Student: The target is an ester cyclase from Nisaea: MTNKEIVQRFNHACLAGGDAQVFDEIFHPDFVNHTTIPGMGSGIDSMRNAIFNLLHVGLSDIRVEIDDQLEEGDKVATRKRILARHTGTLAGVPATGRAVEINVYDIVRLKDGRYIEHWGLNTLPLVVQSLKNG

The starting nanobody, numbered sequentially, is: QVQLQESGGGLVQAGGSLRLSCAASGTDLDPFFMGWYRQAPGKERELVAGIFIGGSTFYADSVKGRFTISRDNAKNTVYLQMNSLKPEDTAVYYCAVVPAGGVTTSSEGLYWGQGTQVTVSS

Co-folded model of the target and the binder:
């Protein structure tokens, strides 16, 4: 699989689909997430918690639309949208039933066909605020 | 520009209690995340407790069951109730926030207070 195809598989099977087995295949043991709240961990568990204990708890019918993808060397940059319905508790906000859209830009570095580093920017904080405030 | 004002530190006997507070100003939006970090002499700064805008909380294992974080969104103020204090809790405690306008969280996306000293005597 190419690096772009691995990133596509992550977004469709793991992020959208919630497939924990594919998640375990994609991440390098030495993975570092550079986009965390300091002190909450920056290893594989930071991504596992974000996907399975945050997004898939608070959201249902999750889809990912990859709007653009660029590759240079061992890095893949992705511009994407996470589309879902707010059907569970998300970051402490009780379900509203509303449709949500989270815009995401990220860069991943791959080693031996697996994720080794991640940098991200996303609109989840603004989405959560909108859901809380109505 | 977000500004943070901590208060409530001081000297307390082991087994005692203190309540820290931190008011965030300089934004019309509620902070997405508010947290307390601490740094003991010669140690790295560590996250002690945090609370998200929706009310979800985080606690370090060393303080779980003893410390309670809470948040007053109307005042953009976070509180740390510290009970059953131990000498090992002695540190400078820093308030930190991720603004609601922030896109993602990282050390570069945090705003920090000046810190307040907590000293627990045996």

Tutor: Every structure and binding effect here is a model's prediction, with no measurement behind it.

Student: The binder's Thr104, in CDR3, only grazes target Thr35 and Asn122. Is binding lost with T104S?

Tutor: No, it's predicted to be preserved. Serine also brushes target Gly120 and Leu121, and the missing methyl seems to matter little. The start remains the working design.

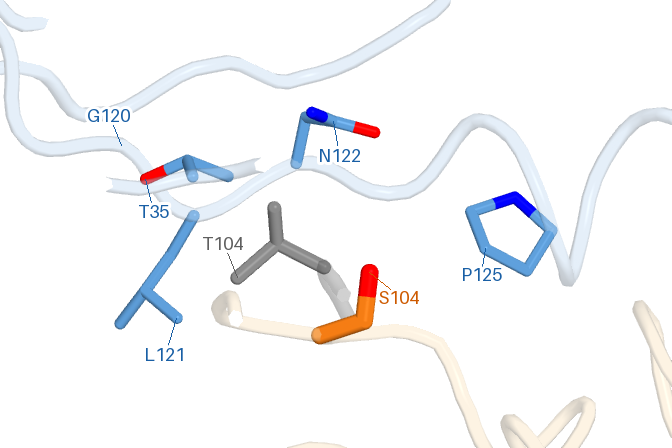
T104S near target Thr35 and Asn122, with the old side chain gray, the new one orange and target residues blue. Here and below, any dashes link polar atoms that lie close in one sampled model; the text goes by what most predictions agree on, which may be fewer bonds.

Student: Binder Phe32 in CDR1 rests on target Pro125 and Val128, Phe52 in CDR2 on Ile37 and Met40, and Leu110 in CDR3 on Pro38. What would you expect F32I/F52L/L110M to do to binding?

Tutor: Probably weaken it. Met110 keeps Pro38, but Ile32 loses Val128 and Leu52 merely skims Ile37. Smaller side chains may cover these nonpolar patches less well than rings.

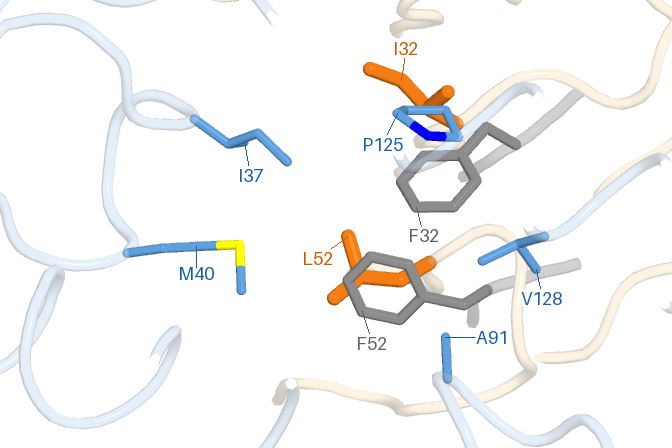
F32I and F52L with target Ile37, Met40, Pro125 and Val128.

Student: In CDR2, Gly54 and Ser56 hydrogen-bond to the target backbone at Ala91 and Gly92. In CDR3, Gly102 and Ser106 make only glancing contact. With G54Y/S56D/G102P/S106G, would the binder hold on more firmly?

Tutor: No, far less firmly in the prediction, which finds no reliable pose. Tyrosine might crowd the close backbone approach at 54, but the other edits could contribute.

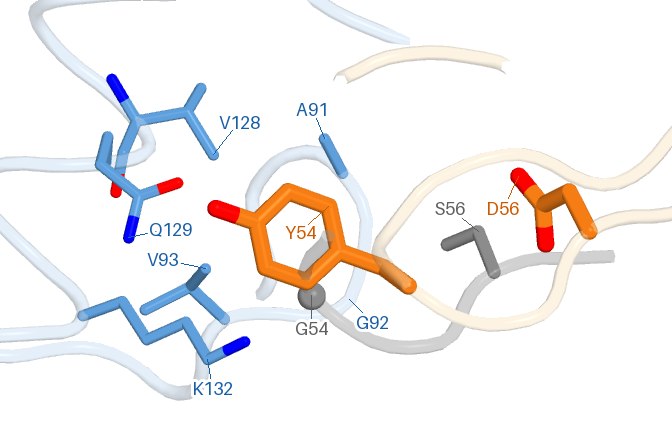
G54Y and S56D beside target Ala91, Gly92 and Val93.

Student: Binder Asp30 brushes target Gln129 and Asn133, Ile53 lies against Val128, Gln129 and Lys132, and Ser56 against Ala91. Does D30T/I53W/S56I damage the interface?

Tutor: Yes, binding likely suffers badly, and the placement becomes uncertain. Tryptophan may be too bulky against that target helix, though no edit is isolated.

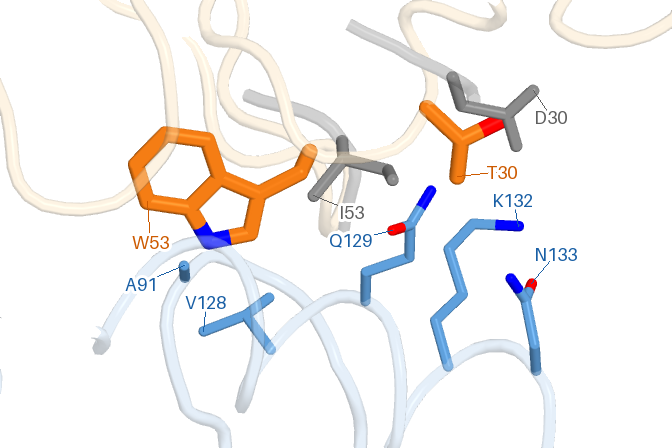
I53W and D30T laid onto the earlier pose, near target Val128, Gln129 and Lys132.

Student: Binder Phe32 covers target Pro125 and Val128. Is F32W an upgrade?

Tutor: Yes, a predicted upgrade. Tryptophan keeps both contacts and adds target Ala91, so its larger ring plausibly bridges the helix and the neighbouring loop. This becomes the working design.

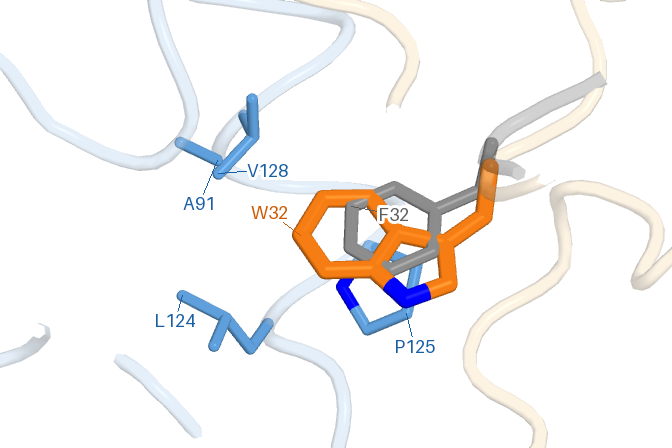
F32W among target Ala91, Pro125 and Val128.

Student: Besides Trp32's contacts, Asp30 now makes a backbone hydrogen bond with target Gln129, Ile53 meets Gln129 and Lys132, and Gly101 grazes Leu126. Is binding lost with D30Q/W32M/I53L/G101W?

Tutor: Yes, predicted binding declines sharply. Trp101 settles on Leu126 and Leu53 gains a backbone hydrogen bond with Lys132, but Met32 keeps only Pro125, Gln30 loses its bond, and Val103 leaves target Leu121. The losses apparently outweigh the gains.

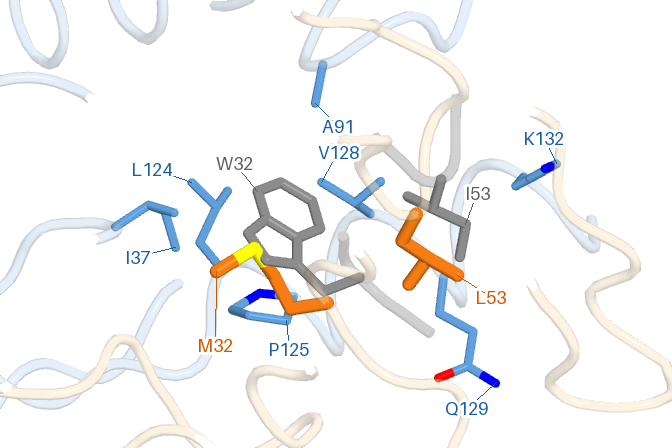
W32M and I53L with target Ala91, Pro125, Gln129 and Lys132.

Student: Next to Trp32, binder Phe33 leans on target Ile37, while Ser106 skims the loop around Thr36. What should W32S/F33I/S106K do to binding?

Tutor: Probably weaken it greatly, as no dependable pose emerges. Removing two adjacent rings likely strips away much nonpolar contact, though the lysine may also play a part.

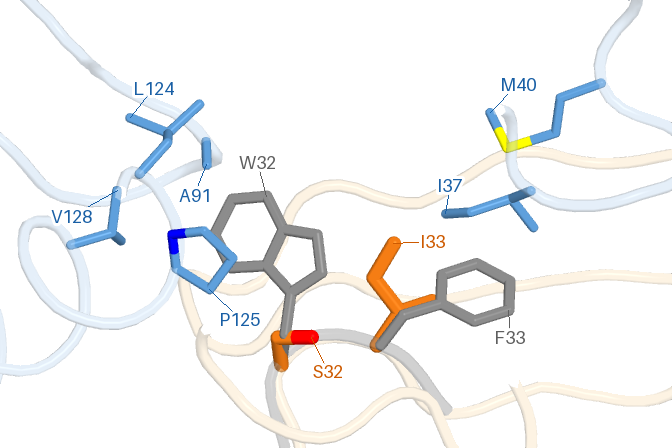
W32S and F33I laid onto the earlier pose, near target Ile37, Pro125 and Val128.

Student: Binder Ser56 touches target Ala91 and bonds to Gly92, Phe58 sits on Met40, Gly102 has no lasting contact, and Thr105 brushes Thr35 and Thr36. Would S56N/F58Y/G102Q/T105Y give a firmer hold?

Tutor: No, it should hold about as firmly as before. Tyr58 keeps Met40 and Tyr105 rests on Thr35, but the Gly92 bond goes and binder Leu29 leaves target Gln129. These may cancel, and the working design stays.

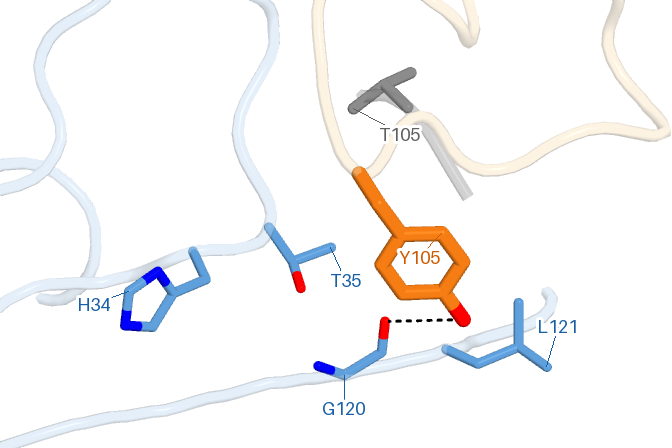
T105Y near target His34 and Thr35, with the old binder laid onto the new pose.

Student: Ser56 and Phe58 are as before, Gly101 grazes target Leu126, and Val103 contacts Leu121. Does S56V/F58Y/G101N/V103F damage the interface?

Tutor: No, it likely benefits binding, and all four edits carry forward. Val56 keeps Ala91 without the Gly92 bond, Tyr58 keeps Met40, Asn101 presses on Leu126, and Phe103 on Leu121. Fuller coverage of those leucines could explain it, but no edit can claim the credit alone.

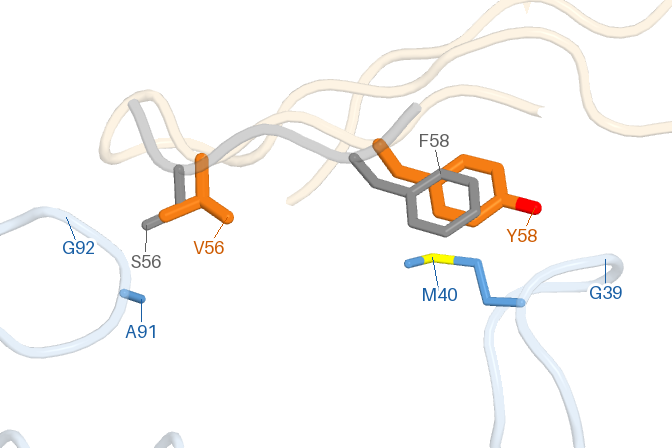
S56V and F58Y with target Met40, Ala91 and Gly92.

Student: Binder Leu29 touches target Gln129, Phe52 covers Ile37 and Met40, Gly54 lies lightly by Ala91, and Tyr58 sits on Met40. Is L29Y/F52I/G54N/Y58F an upgrade?

Tutor: No, it's a steep predicted downgrade, without a trustworthy pose. Phenylalanine served at 58 earlier, so likelier causes include losing the ring at 52 or the glycine at 54.

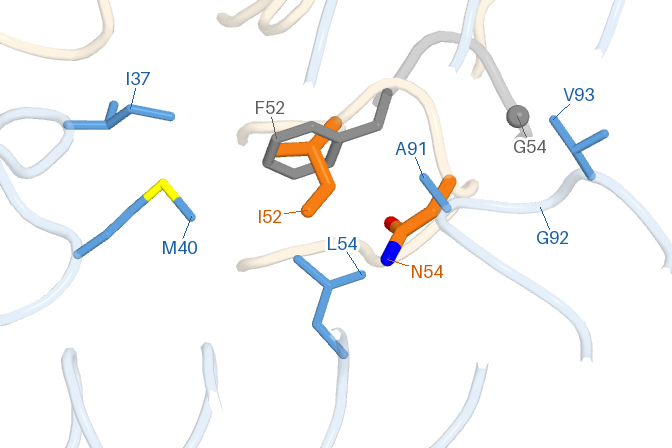
G54N and F52I near target Ile37, Met40 and Ala91.

Student: Leu29 still touches target Gln129, Thr104 skims the loop from Thr35 to Pro38, and Thr105 now rests on Thr35. Is binding lost with L29I/T104G/T105N?

Tutor: Yes, it declines in the model. Ile29 keeps Gln129, but neither Gly104 nor Asn105 holds a stable contact, and a salt bridge from binder Asp30 to target Lys132 disappears. Either loss could matter.

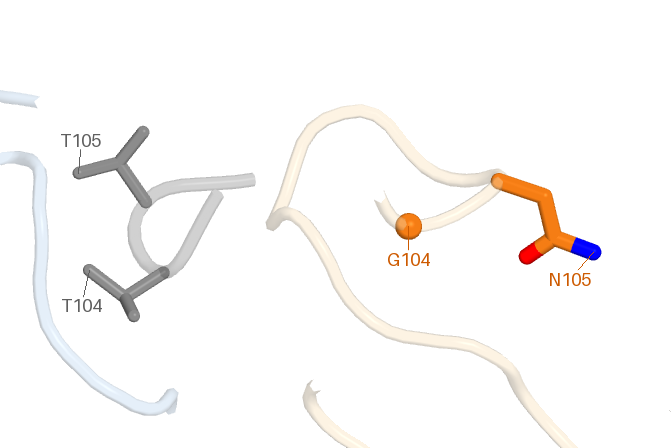
T105N and T104G, with the old binder laid onto the new pose and no target residue close enough to draw.

Student: Binder Asp28 has no consistent contact, while Leu29 and Thr105 touch target Gln129 and Thr35. What do you expect D28Y/L29G/T105I to do to binding?

Tutor: Probably strengthen it, making this the working design. Tyr28 lies on target Leu126 and makes a backbone hydrogen bond with Gln129, while Gly29 and Ile105 make little contact. Elsewhere, binder Val98 reaches Ile37, Ala100 pairs backbones with Leu126, Phe103 trades Leu121 for Thr35, and Val56 leaves Ala91. The gain may come from the new ring, the rearranged CDR3 or both.

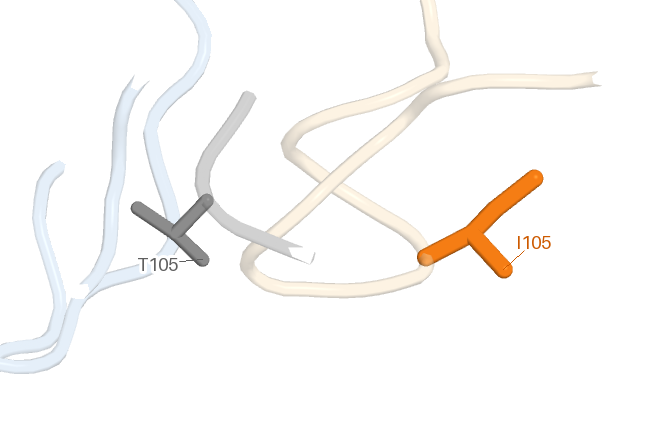
T105I, with the old binder laid onto the new pose and no target residue close enough to draw.

Student: Binder Ser106 just brushes target Leu121. Would S106G give a firmer hold?

Tutor: No, the predicted hold is about the same. Gly106 pairs backbones with target His34 and Phe103 returns to Leu121, but Phe103 gives up Thr35 and a backbone bond to Asn122, and Val98 leaves Ile37. It looks like an even exchange, and Ser106 stays.

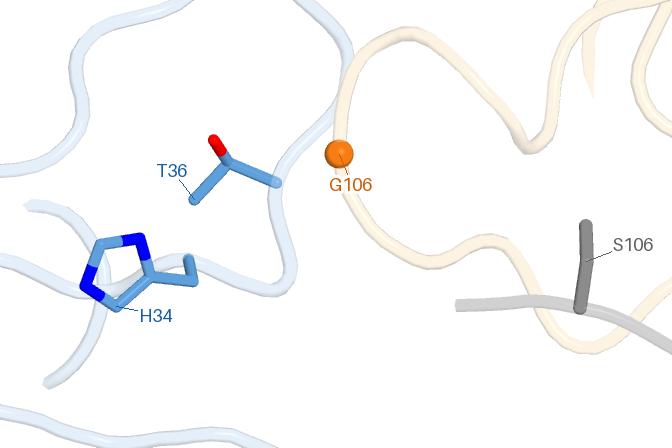
S106G near target His34 and Thr36, with the old binder laid onto the new pose.

Student: Binder Asp30 has its backbone bond with target Gln129 and its salt bridge with Lys132. Does D30Y damage the interface?

Tutor: Yes, binding likely suffers. The backbone bond survives, but neutral tyrosine cannot form the salt bridge, a plausible cause. Binder Tyr28, Val98 and Ala100 also lose contacts.

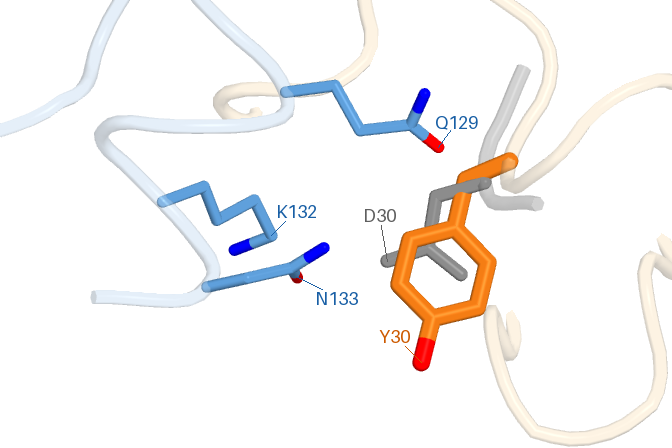
D30Y beside target Gln129, Lys132 and Asn133.

Student: Binder Gly29 grazes target Gln129, Gly54 pairs backbones with Ala91, and Thr104 now rests on Thr123. Is G29Q/G54I/T104R an upgrade?

Tutor: No, it's a large predicted downgrade, with no convincing pose. Every mutant replacing Gly54 ends this way, suggesting little room there, although each carries other edits too.

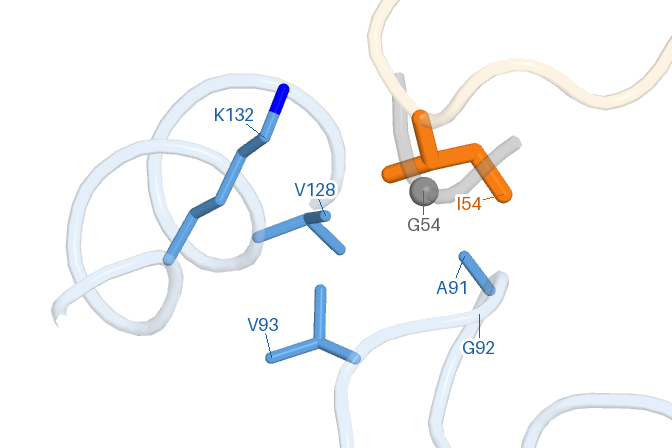
G54I near target Ala91, Gly92 and Val93.

Student: Asp30 pairs with target Lys132, Gly55 skims Ala91, and Tyr58 sits on Met40. Is binding lost with D30Y/G55S/Y58H?

Tutor: Yes, it's predicted to decline. His58 keeps Met40, but Ser55 has no stable contact, the salt bridge goes, and binder Val98 and Ala100 lose contacts. D30Y alone is unfavorable, so it may be explanation enough.

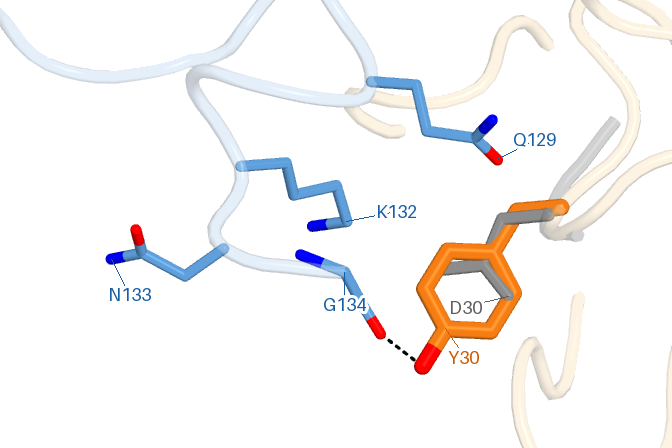
D30Y with target Gln129, Lys132 and Asn133.

Student: Binder Trp32 spans target Ala91, Pro125 and Val128. What would W32F do to binding now?

Tutor: Probably weaken it. Phenylalanine keeps Pro125 and Val128 but misses Ala91. This mirrors the earlier gain and supports the idea that the larger ring's reach matters.

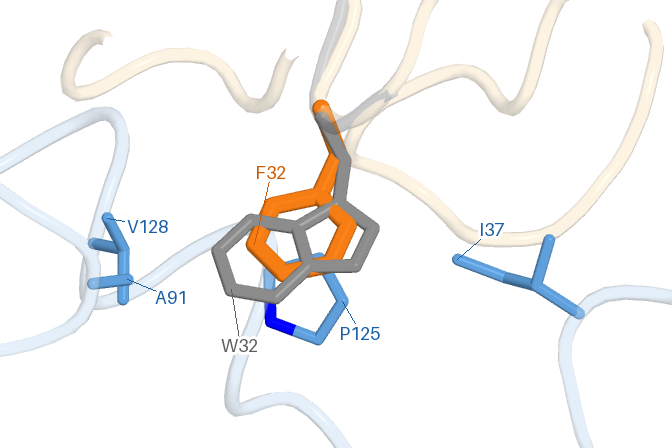
W32F with target Ala91, Pro125 and Val128.

Student: Which design comes out best, and what does this target want?

Tutor: The best carries D28Y/L29G/F32W/S56V/F58Y/G101N/V103F/T105I. It is predicted to bind far better than the start, with a confidently modelled interface. Its sequence is: QVQLQESGGGLVQAGGSLRLSCAASGTYGDPWFMGWYRQAPGKERELVAGIFIGGVTYYADSVKGRFTISRDNAKNTVYLQMNSLKPEDTAVYYCAVVPANGFTISSEGLYWGQGTQVTVSS

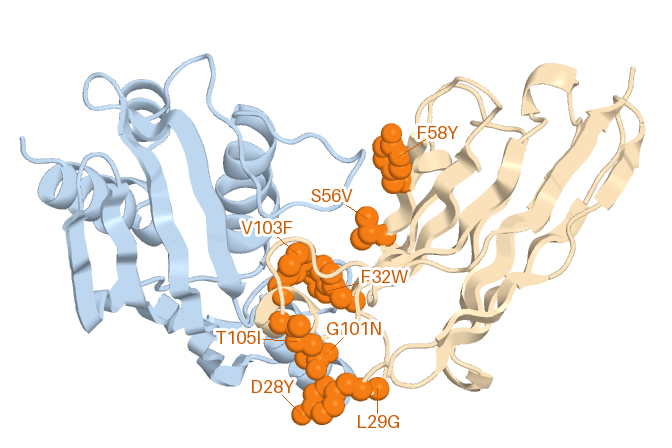
The final complex, with the target pale blue, the binder pale orange and side chains that differ from the start as orange spheres.

Tutor: The predictions favor a binder that covers two target surfaces. Along the helix from Pro125 to Lys132, single edits support tryptophan at binder position 32, reaching across to Ala91, and aspartate at 30, facing Lys132. Binder Tyr28, Ala100 and Asn101 gather around target Leu126, with Ile53 and Phe103 also on the helix, though their separate contributions are unknown.

On the target's loop from Ile37 to Met40, the predictions favor aromatic rings at binder positions 33, 52 and 58, alongside Val98, Leu110 and the unedited framework residues Tyr37 and Leu47. Small substitutions at 104 and 106 appear tolerated.

They argue against shrinking Trp32 or trading Asp30 for tyrosine. Less certainly, because the edits come in groups, they argue against removing the rings at 33 and 52, putting tryptophan at 53, or adding a side chain to Gly54, whose backbone meets target Ala91.